# Design review: a minibinder against a DUF2093 domain-containing protein

Target, a DUF2093 domain-containing protein: MMNRYENPRIPGEARIRYLDGDYHIEAPGTFVRCAVTGQVIPLDELKYWSVERQEAYVDAAAALKRYQECEGRRN

Starting 90-residue binder: MEKLREVLKIMKEAFKEAVEEKRVKELKDVIFNKFANDPNVEVLEVEYSEREGNYAMAAILKVEGKYYAVELYVENGEIVENVYESEEVQ

This is the structural model for those sequences.
Amino acid sequence: MMNRYENPRIPGEARIRYLDGDYHIEAPGTFVRCAVTGQVIPLDELKYWSVERQEAYVDAAAALKRYQECEGRRN
Amino acid sequence: MEKLREVLKIMKEAFKEAVEEKRVKELKDVIFNKFANDPNVEVLEVEYSEREGNYAMAAILKVEGKYYAVELYVENGEIVENVYESEEVQ
């Protein structure tokens, strides 16, 4: 079994290293999960992530919520 | 006229130009510079994607004291814009 393609269509959650403007697939898979909502994000729909936090977001609303969790949770 | 509409127009124009020139990685500096002298606008985060030519960006803004997220991406040769306002923080 030779599933070593850089972007394979292998079922399962991919493990990804996020970079500025791009990402590298470290373990093959077809999706990741939004760090905020838990929603599945197919890799061909993955547009938003944080390099600093090494996590993905389903949309900018999730990114905003995460930003505020990290910056404004002290009450 | 709403300040947010002005900001969104400027960001969309900057994103469109960056996509056309294939310079999306410069968007963070470009957007910060466009609002650097505007006391009503604070650019908090800008992230972008250019993976395989699928250009997208997201920004987190504070405009007139309110938090927004803006996403821009290319779909079928068209620029899509979605805007989200923050939930109220307790």
């Amino acid at each position: 079994m030779m599933n070593r393609y850089e972007n394979p269509r292998i079922p399962g959650e991919a493990r990804i290293r996020y970079l500025d403007g791009d990402y590298h697939i470290e373990a093959p898979g077809t999706f990741v999960r939004c760090a905020v909502t838990g929603q599945v994000i197919p890799l061909d729909e993955l547009k938003y992530w944080s390099v600093e936090r090494q996590e993905a977001y389903v949309d900018a609303a999730a990114a905003l919520k995460r930003y505020q969790e990290c910056e404004g949770r002290r009450n | 006229m709403e300040k947010l509409r002005e900001v969104l127009k400027i960001m969309k124009e900057a994103f469109k130009e960056a996509v056309e020139e294939k310079r999306v990685k410069e968007l963070k500096d470009v957007i910060f510079n466009k609002f650097a002298n505007d006391p009503n606008v604070e650019v908090l985060e800008v992230e972008y994607s250019e993976r395989e030519g699928n250009y997208a960006m997201a920004a987190i803004l504070k405009v007139e004291g309110k938090y927004y997220a803006v996403e821009l991406y290319v779909e079928n040769g068209e620029i899509v814009e979605n805007v989200y306002e923050s939930e109220e923080v307790q």

The binder's sheet covered a site running from the target's Asp20–Tyr23 segment, across Lys47, Tyr48 and Trp49, to a helix bearing Ala60, Leu64, Tyr67 and Gln68. All structures and outcomes here were computed, and none was checked experimentally.

## 1. E45R + E52Y + I60V + E71D

In the model, these replacements appeared to leave the binder far worse at binding than the starting design, the first incumbent. Arg45 gave up a salt bridge to target Arg53, and binder residues 50 and 51 lost their backbone hydrogen bonds to target Gly21. The shorter Val60 and Asp71 kept their partners, so charge reversal was a plausible, unproven cause.

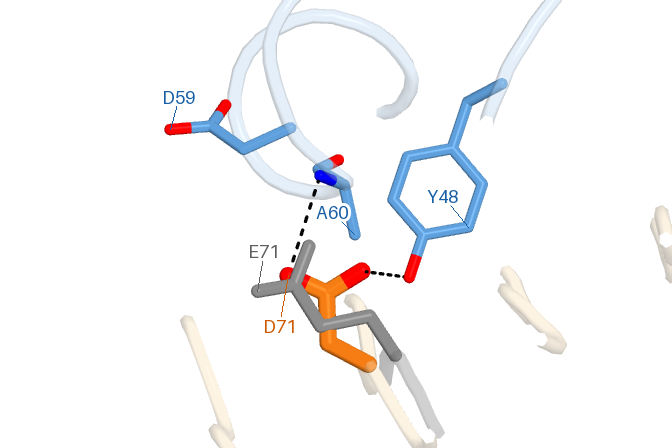
E71D beside target Tyr48, Asp59 and Ala60, with the old side chain gray, the new one orange and target residues blue. Here and below, any dashes link polar atoms that lie close in one sampled model; a bond that most other predictions lack is treated as absent in the text.

## 2. L44K + V89Y

Under L44K + V89Y, predicted binding was essentially unaffected, and the incumbent stayed. Binder Lys44 rested against target Tyr67 as leucine had, presumably through its aliphatic stem, while Tyr89 found no lasting partner.

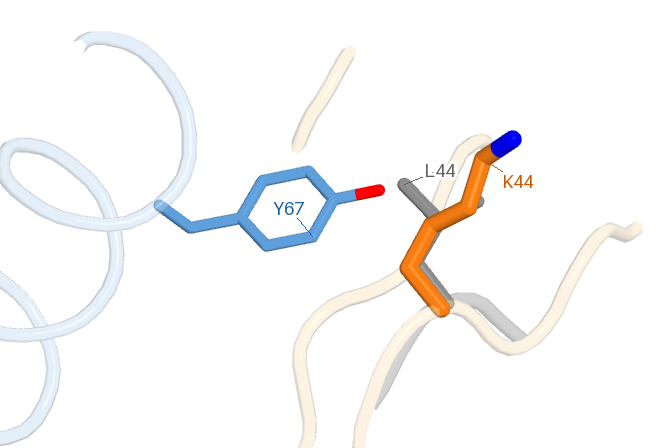
L44K beside target Tyr67.

## 3. E47L + E52K

E47L + E52K was predicted to make the binder more potent, and both were carried forward. Binder Glu47 had only grazed target Trp49, whereas Leu47 packed against target Tyr57. New hydrogen bonds joined binder Tyr48 to target Asp20 and binder Glu71 to target Tyr48. Since Lys52 made no steady contact, exchanging a charge for a hydrophobe beside aromatic rings was the likelier explanation.

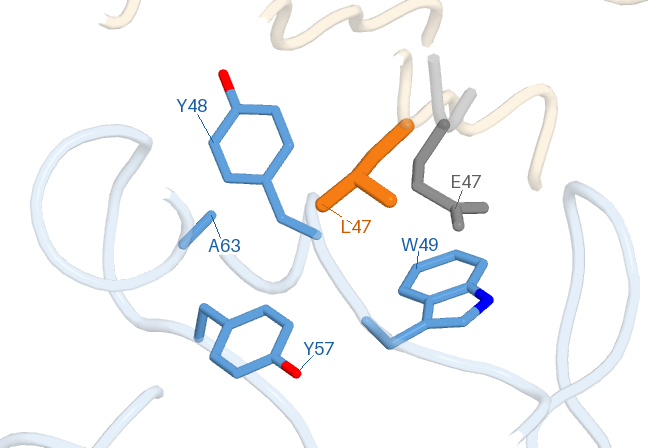
E47L beside target Tyr48, Trp49 and Tyr57.

## 4. L44Y + A58S + Y84R + E88G

With these replacements, modelled binding got far worse. Binder Tyr84 had covered target Ala60 and Ala61; arginine abandoned both, and binder Glu71 also lost its hold on Ala60. Tyr44 and Ser58 preserved existing contacts, suggesting that uncovering the target's alanines was costly.

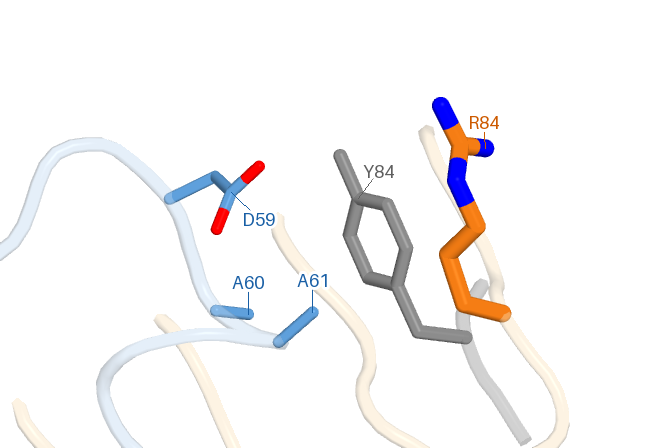
Y84R beside target Asp59, Ala60 and Ala61.

## 5. K28R + E50A + N54H + Y67W

Built from the incumbent, this variant was the stronger predicted binder and took its place. Trp67 lay across target Leu64, Tyr67 and Gln68, on a helix the smaller tyrosine had only brushed. Arg28 gained a salt bridge to target Asp20, and Ala50 added packing against target Gly21 while keeping its backbone hydrogen bond. His54 hardly touched the target. Any of the new contacts could have contributed.

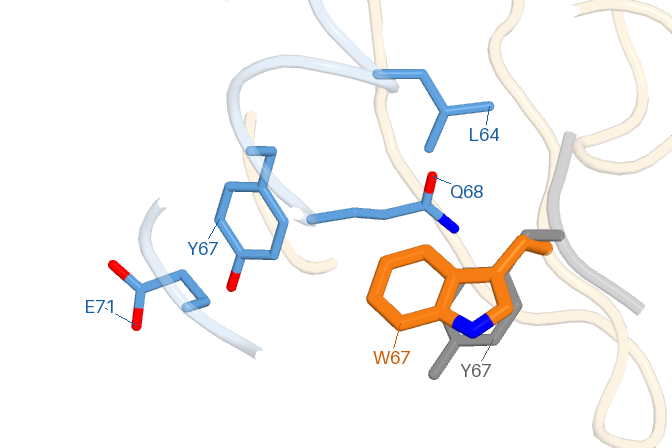
Y67W beside target Leu64, Tyr67 and Gln68.

## 6. L47V + S86H

In the model, L47V + S86H left the binder far worse at binding. Val47 lost leucine's packing against target Trp49 and Tyr57, whereas His86 kept the hydrogen bond to target Gln68. Valine probably lacked the reach.

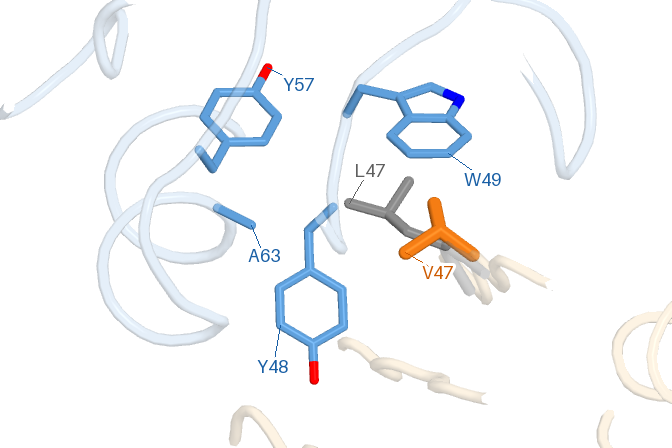
L47V beside target Tyr48, Trp49 and Tyr57.

## 7. L47F + S49G

Under L47F + S49G, computed binding was far worse. Phe47 retained leucine's partners and added target Ala63, but Gly49 lost serine's packing against target Lys47 and Trp49. Glycine may have loosened the strand, or the larger ring may have shifted it.

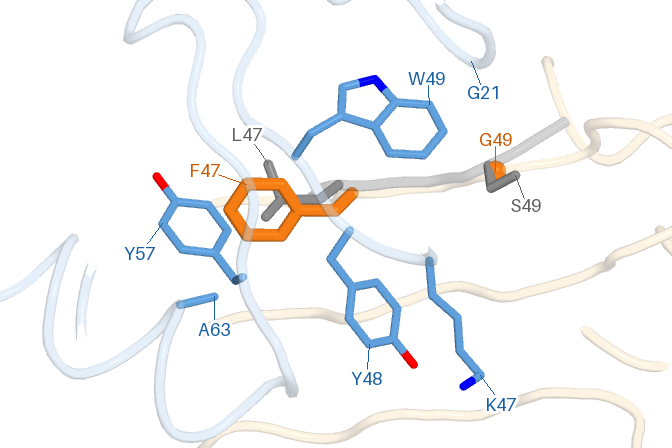
L47F + S49G beside target Lys47, Trp49, Tyr57 and Ala63.

## 8. L47N + Y48V

L47N + Y48V was predicted to render the binder much less potent. Polar Asn47 hydrogen-bonded to the backbone of target Trp49 but left target Tyr57. Val48 lost tyrosine's hydrogen bond to target Asp20 and most of its packing there. Either loss could have mattered.

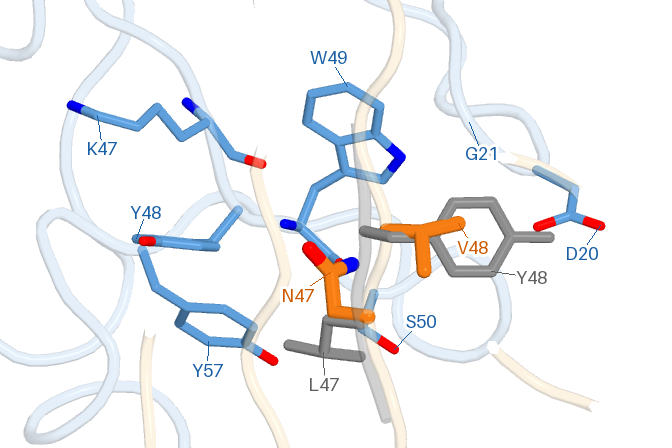
L47N + Y48V beside target Asp20, Gly21, Trp49 and Tyr57.

## 9. L47I + Y73M

With L47I + Y73M, expected binding got far worse. Ile47 settled against target Tyr48 instead of Trp49 and Tyr57, suggesting that shape mattered as well as hydrophobicity. Met73 only skimmed target Lys47, where tyrosine had packed, and binder Glu45 lost its salt bridge.

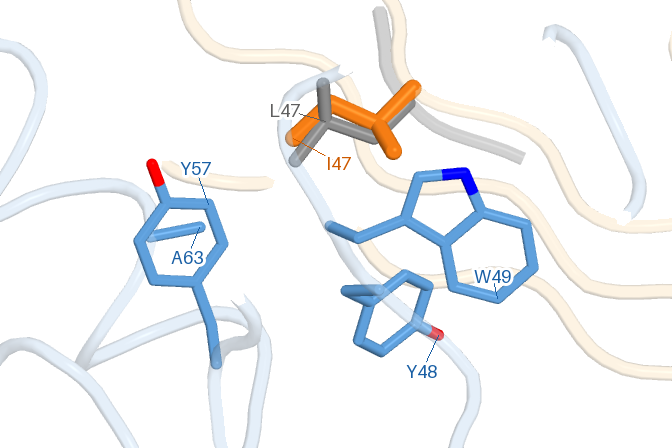
L47I beside target Tyr48, Trp49 and Tyr57.

## 10. K12R + A14E + F35Y + N76D

This variant was modelled as neither stronger nor weaker than the incumbent and was not kept. None of these binder positions steadily contacted the target, before or after.

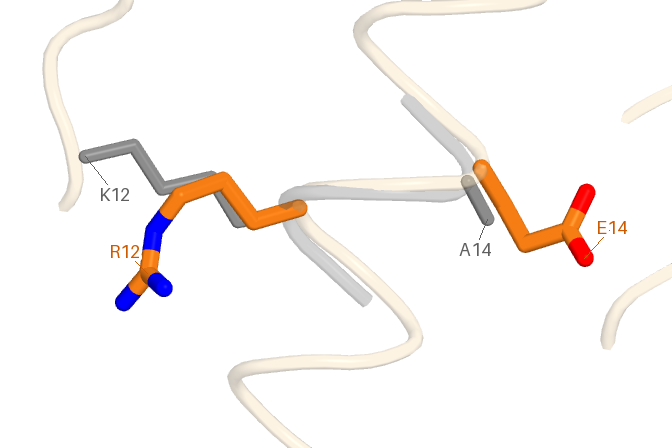
K12R + A14E, with no target residue near enough to draw.

## 11. W67V + Y73D

In the model, W67V + Y73D appeared to weaken binding. Val67 barely reached target Leu64, forfeiting tryptophan's broad coverage of the helix. Asp73 added a salt bridge to target Lys47, which apparently did not compensate.

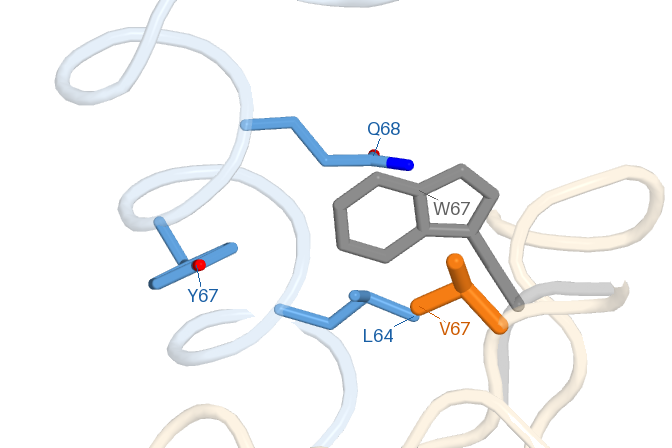
W67V beside target Leu64, Tyr67 and Gln68.

## 12. A58M + E71V

Under A58M + E71V, predicted binding was far worse. Val71 could not reproduce glutamate's hydrogen bonds to target Tyr48 and the Ala60 backbone. Met58 additionally reached target Ala63, but binder Leu44, Glu45 and Tyr48 lost interactions, perhaps because the added bulk displaced the sheet.

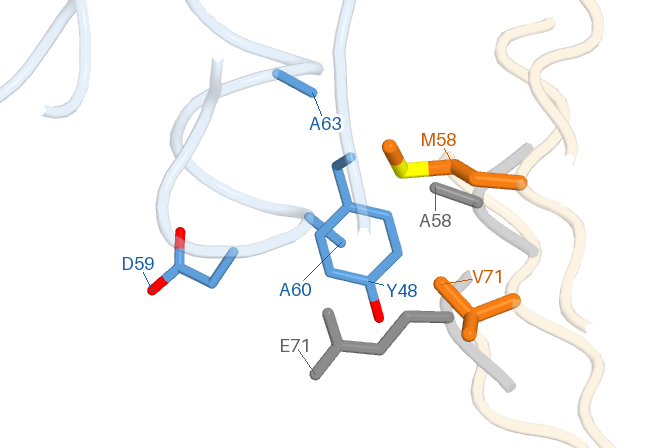
A58M + E71V beside target Tyr48, Ala60 and Ala63.

## 13. V30I + H54N

V30I + H54N was predicted to make the binder more potent, and this variant became the incumbent. His54 had merely brushed target Asp44; the restored asparagine hydrogen-bonded to the backbone of target Leu46. That bond may explain the gain, although Ile30, without steady target contact, could have helped indirectly.

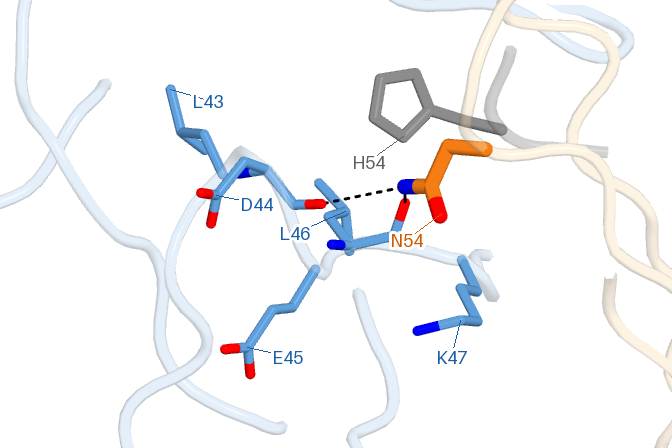
H54N beside target Asp44, Leu46 and Lys47.

## 14. E71I + Y84A

With E71I + Y84A, computed binding got far worse. Both new side chains still touched target Ala60, but Ile71 could not hydrogen-bond to its backbone. Binder Leu47 also left target Trp49 and Tyr57, suggesting a wider disturbance of the fit.

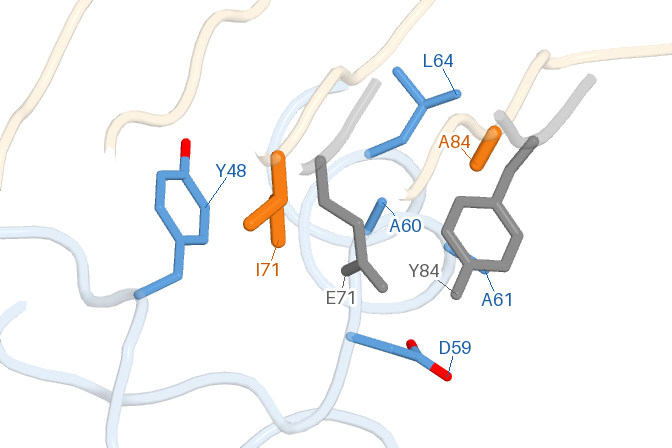
E71I + Y84A beside target Tyr48, Ala60 and Ala61.

## 15. Y48A + A50F

The Y48A + A50F variant was a weaker predicted binder than the incumbent. Ala48 lost tyrosine's hydrogen bond and packing at target Asp20. Phe50 covered target Asp20 and Gly21 and kept the backbone bond, but seemingly could not stand in for the tyrosine. Binder Asn54 also lost its hydrogen bond.

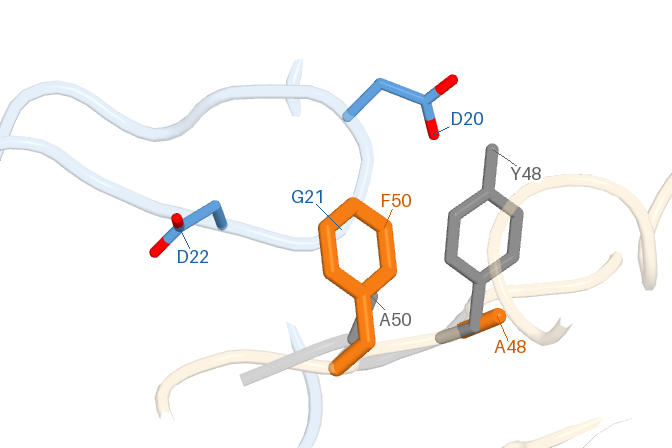
Y48A + A50F beside target Asp20, Gly21 and Asp22.

## 16. L47K + A58L

In the model, L47K + A58L left binding far weaker. Charged Lys47 gave up the packing against target Trp49 and Tyr57. Leu58 gained no partner over alanine, and binder residues 48–50 lost contacts, possibly through crowding.

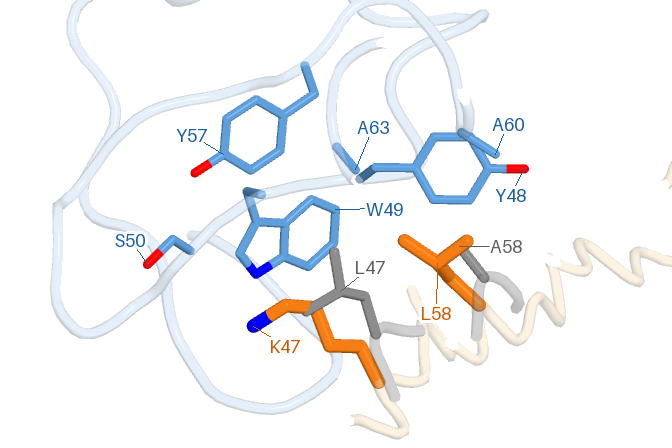
L47K + A58L beside target Tyr48, Trp49, Tyr57 and Ala60.

## 17. K25D + A56I

Under K25D + A56I, expected binding was far worse. Ile56 kept alanine's partners, target Lys47 and Tyr48, but binder Leu44, Leu47 and Ala50 each lost packing, as though the larger side chain had shifted the sheet. Asp25 may also have been repelled by target Asp20, which lysine had lightly touched.

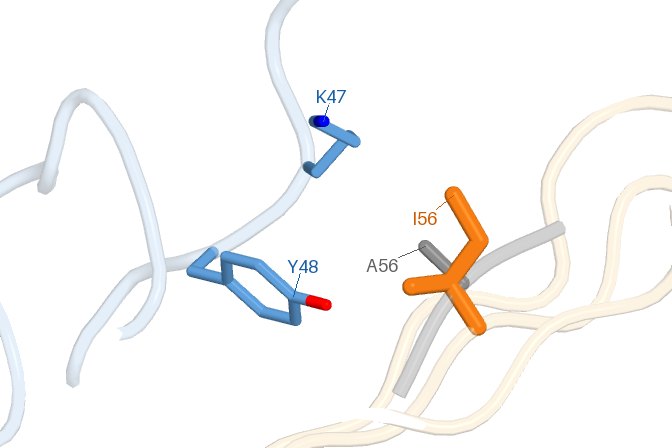
A56I beside target Lys47 and Tyr48.

## 18. L47Y + A56S

L47Y + A56S was predicted to render the binder much less potent. Tyr47 kept leucine's partners and added target Ala63, while Ser56 lost target Tyr48 and binder Asn54 lost its hydrogen bond. These modest changes did not fully explain so large a drop.

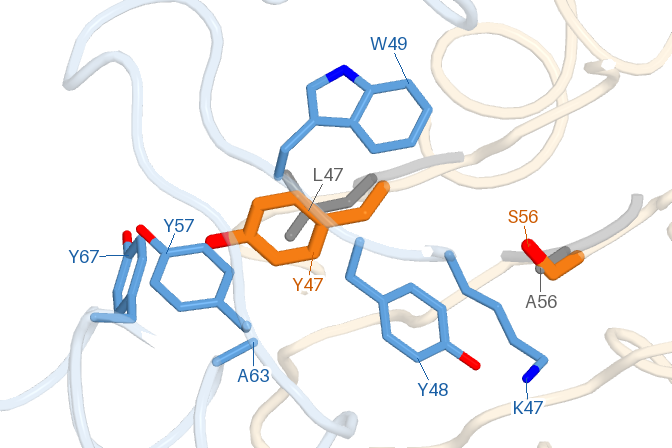
L47Y + A56S beside target Tyr48, Trp49, Tyr57 and Ala63.

## The final design and what the target wants

Variant 13 was the overall best, with far better predicted binding than the start. It carried K28R + V30I + E47L + E50A + E52K + Y67W.

Final sequence: MEKLREVLKIMKEAFKEAVEEKRVKELRDIIFNKFANDPNVEVLEVLYSARKGNYAMAAILKVEGKWYAVELYVENGEIVENVYESEEVQ

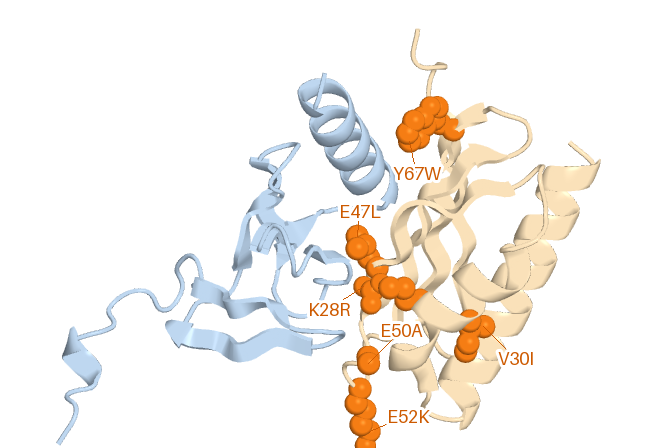
The final complex, with the target pale blue, the binder pale orange and side chains that differ from the start as orange spheres.

The predictions favored leucine at binder position 47, against target Trp49 and Tyr57. Every variant replacing it fared far worse, though each carried a second replacement. They also favored binder aromatics: Trp67 and Tyr84 along the target helix, Tyr48 at target Asp20 and Gly21, and Tyr73 at target Lys47. Small residues suited the sheet at binder Ser49, Ala56 and Ala58.

The favored polar contacts were salt bridges from binder Arg28, Glu45 and Arg51 to target Asp20, Arg53 and Asp22, respectively, and hydrogen bonds from binder Ala50, Asn54 and Glu71 to the target backbone at Gly21, Leu46 and Ala60.

Although no replacement was tested alone, the predictions argued against enlarging binder positions 56 or 58, trimming the interface aromatics, reversing the charge of binder Glu45, or making binder Glu71 hydrophobic.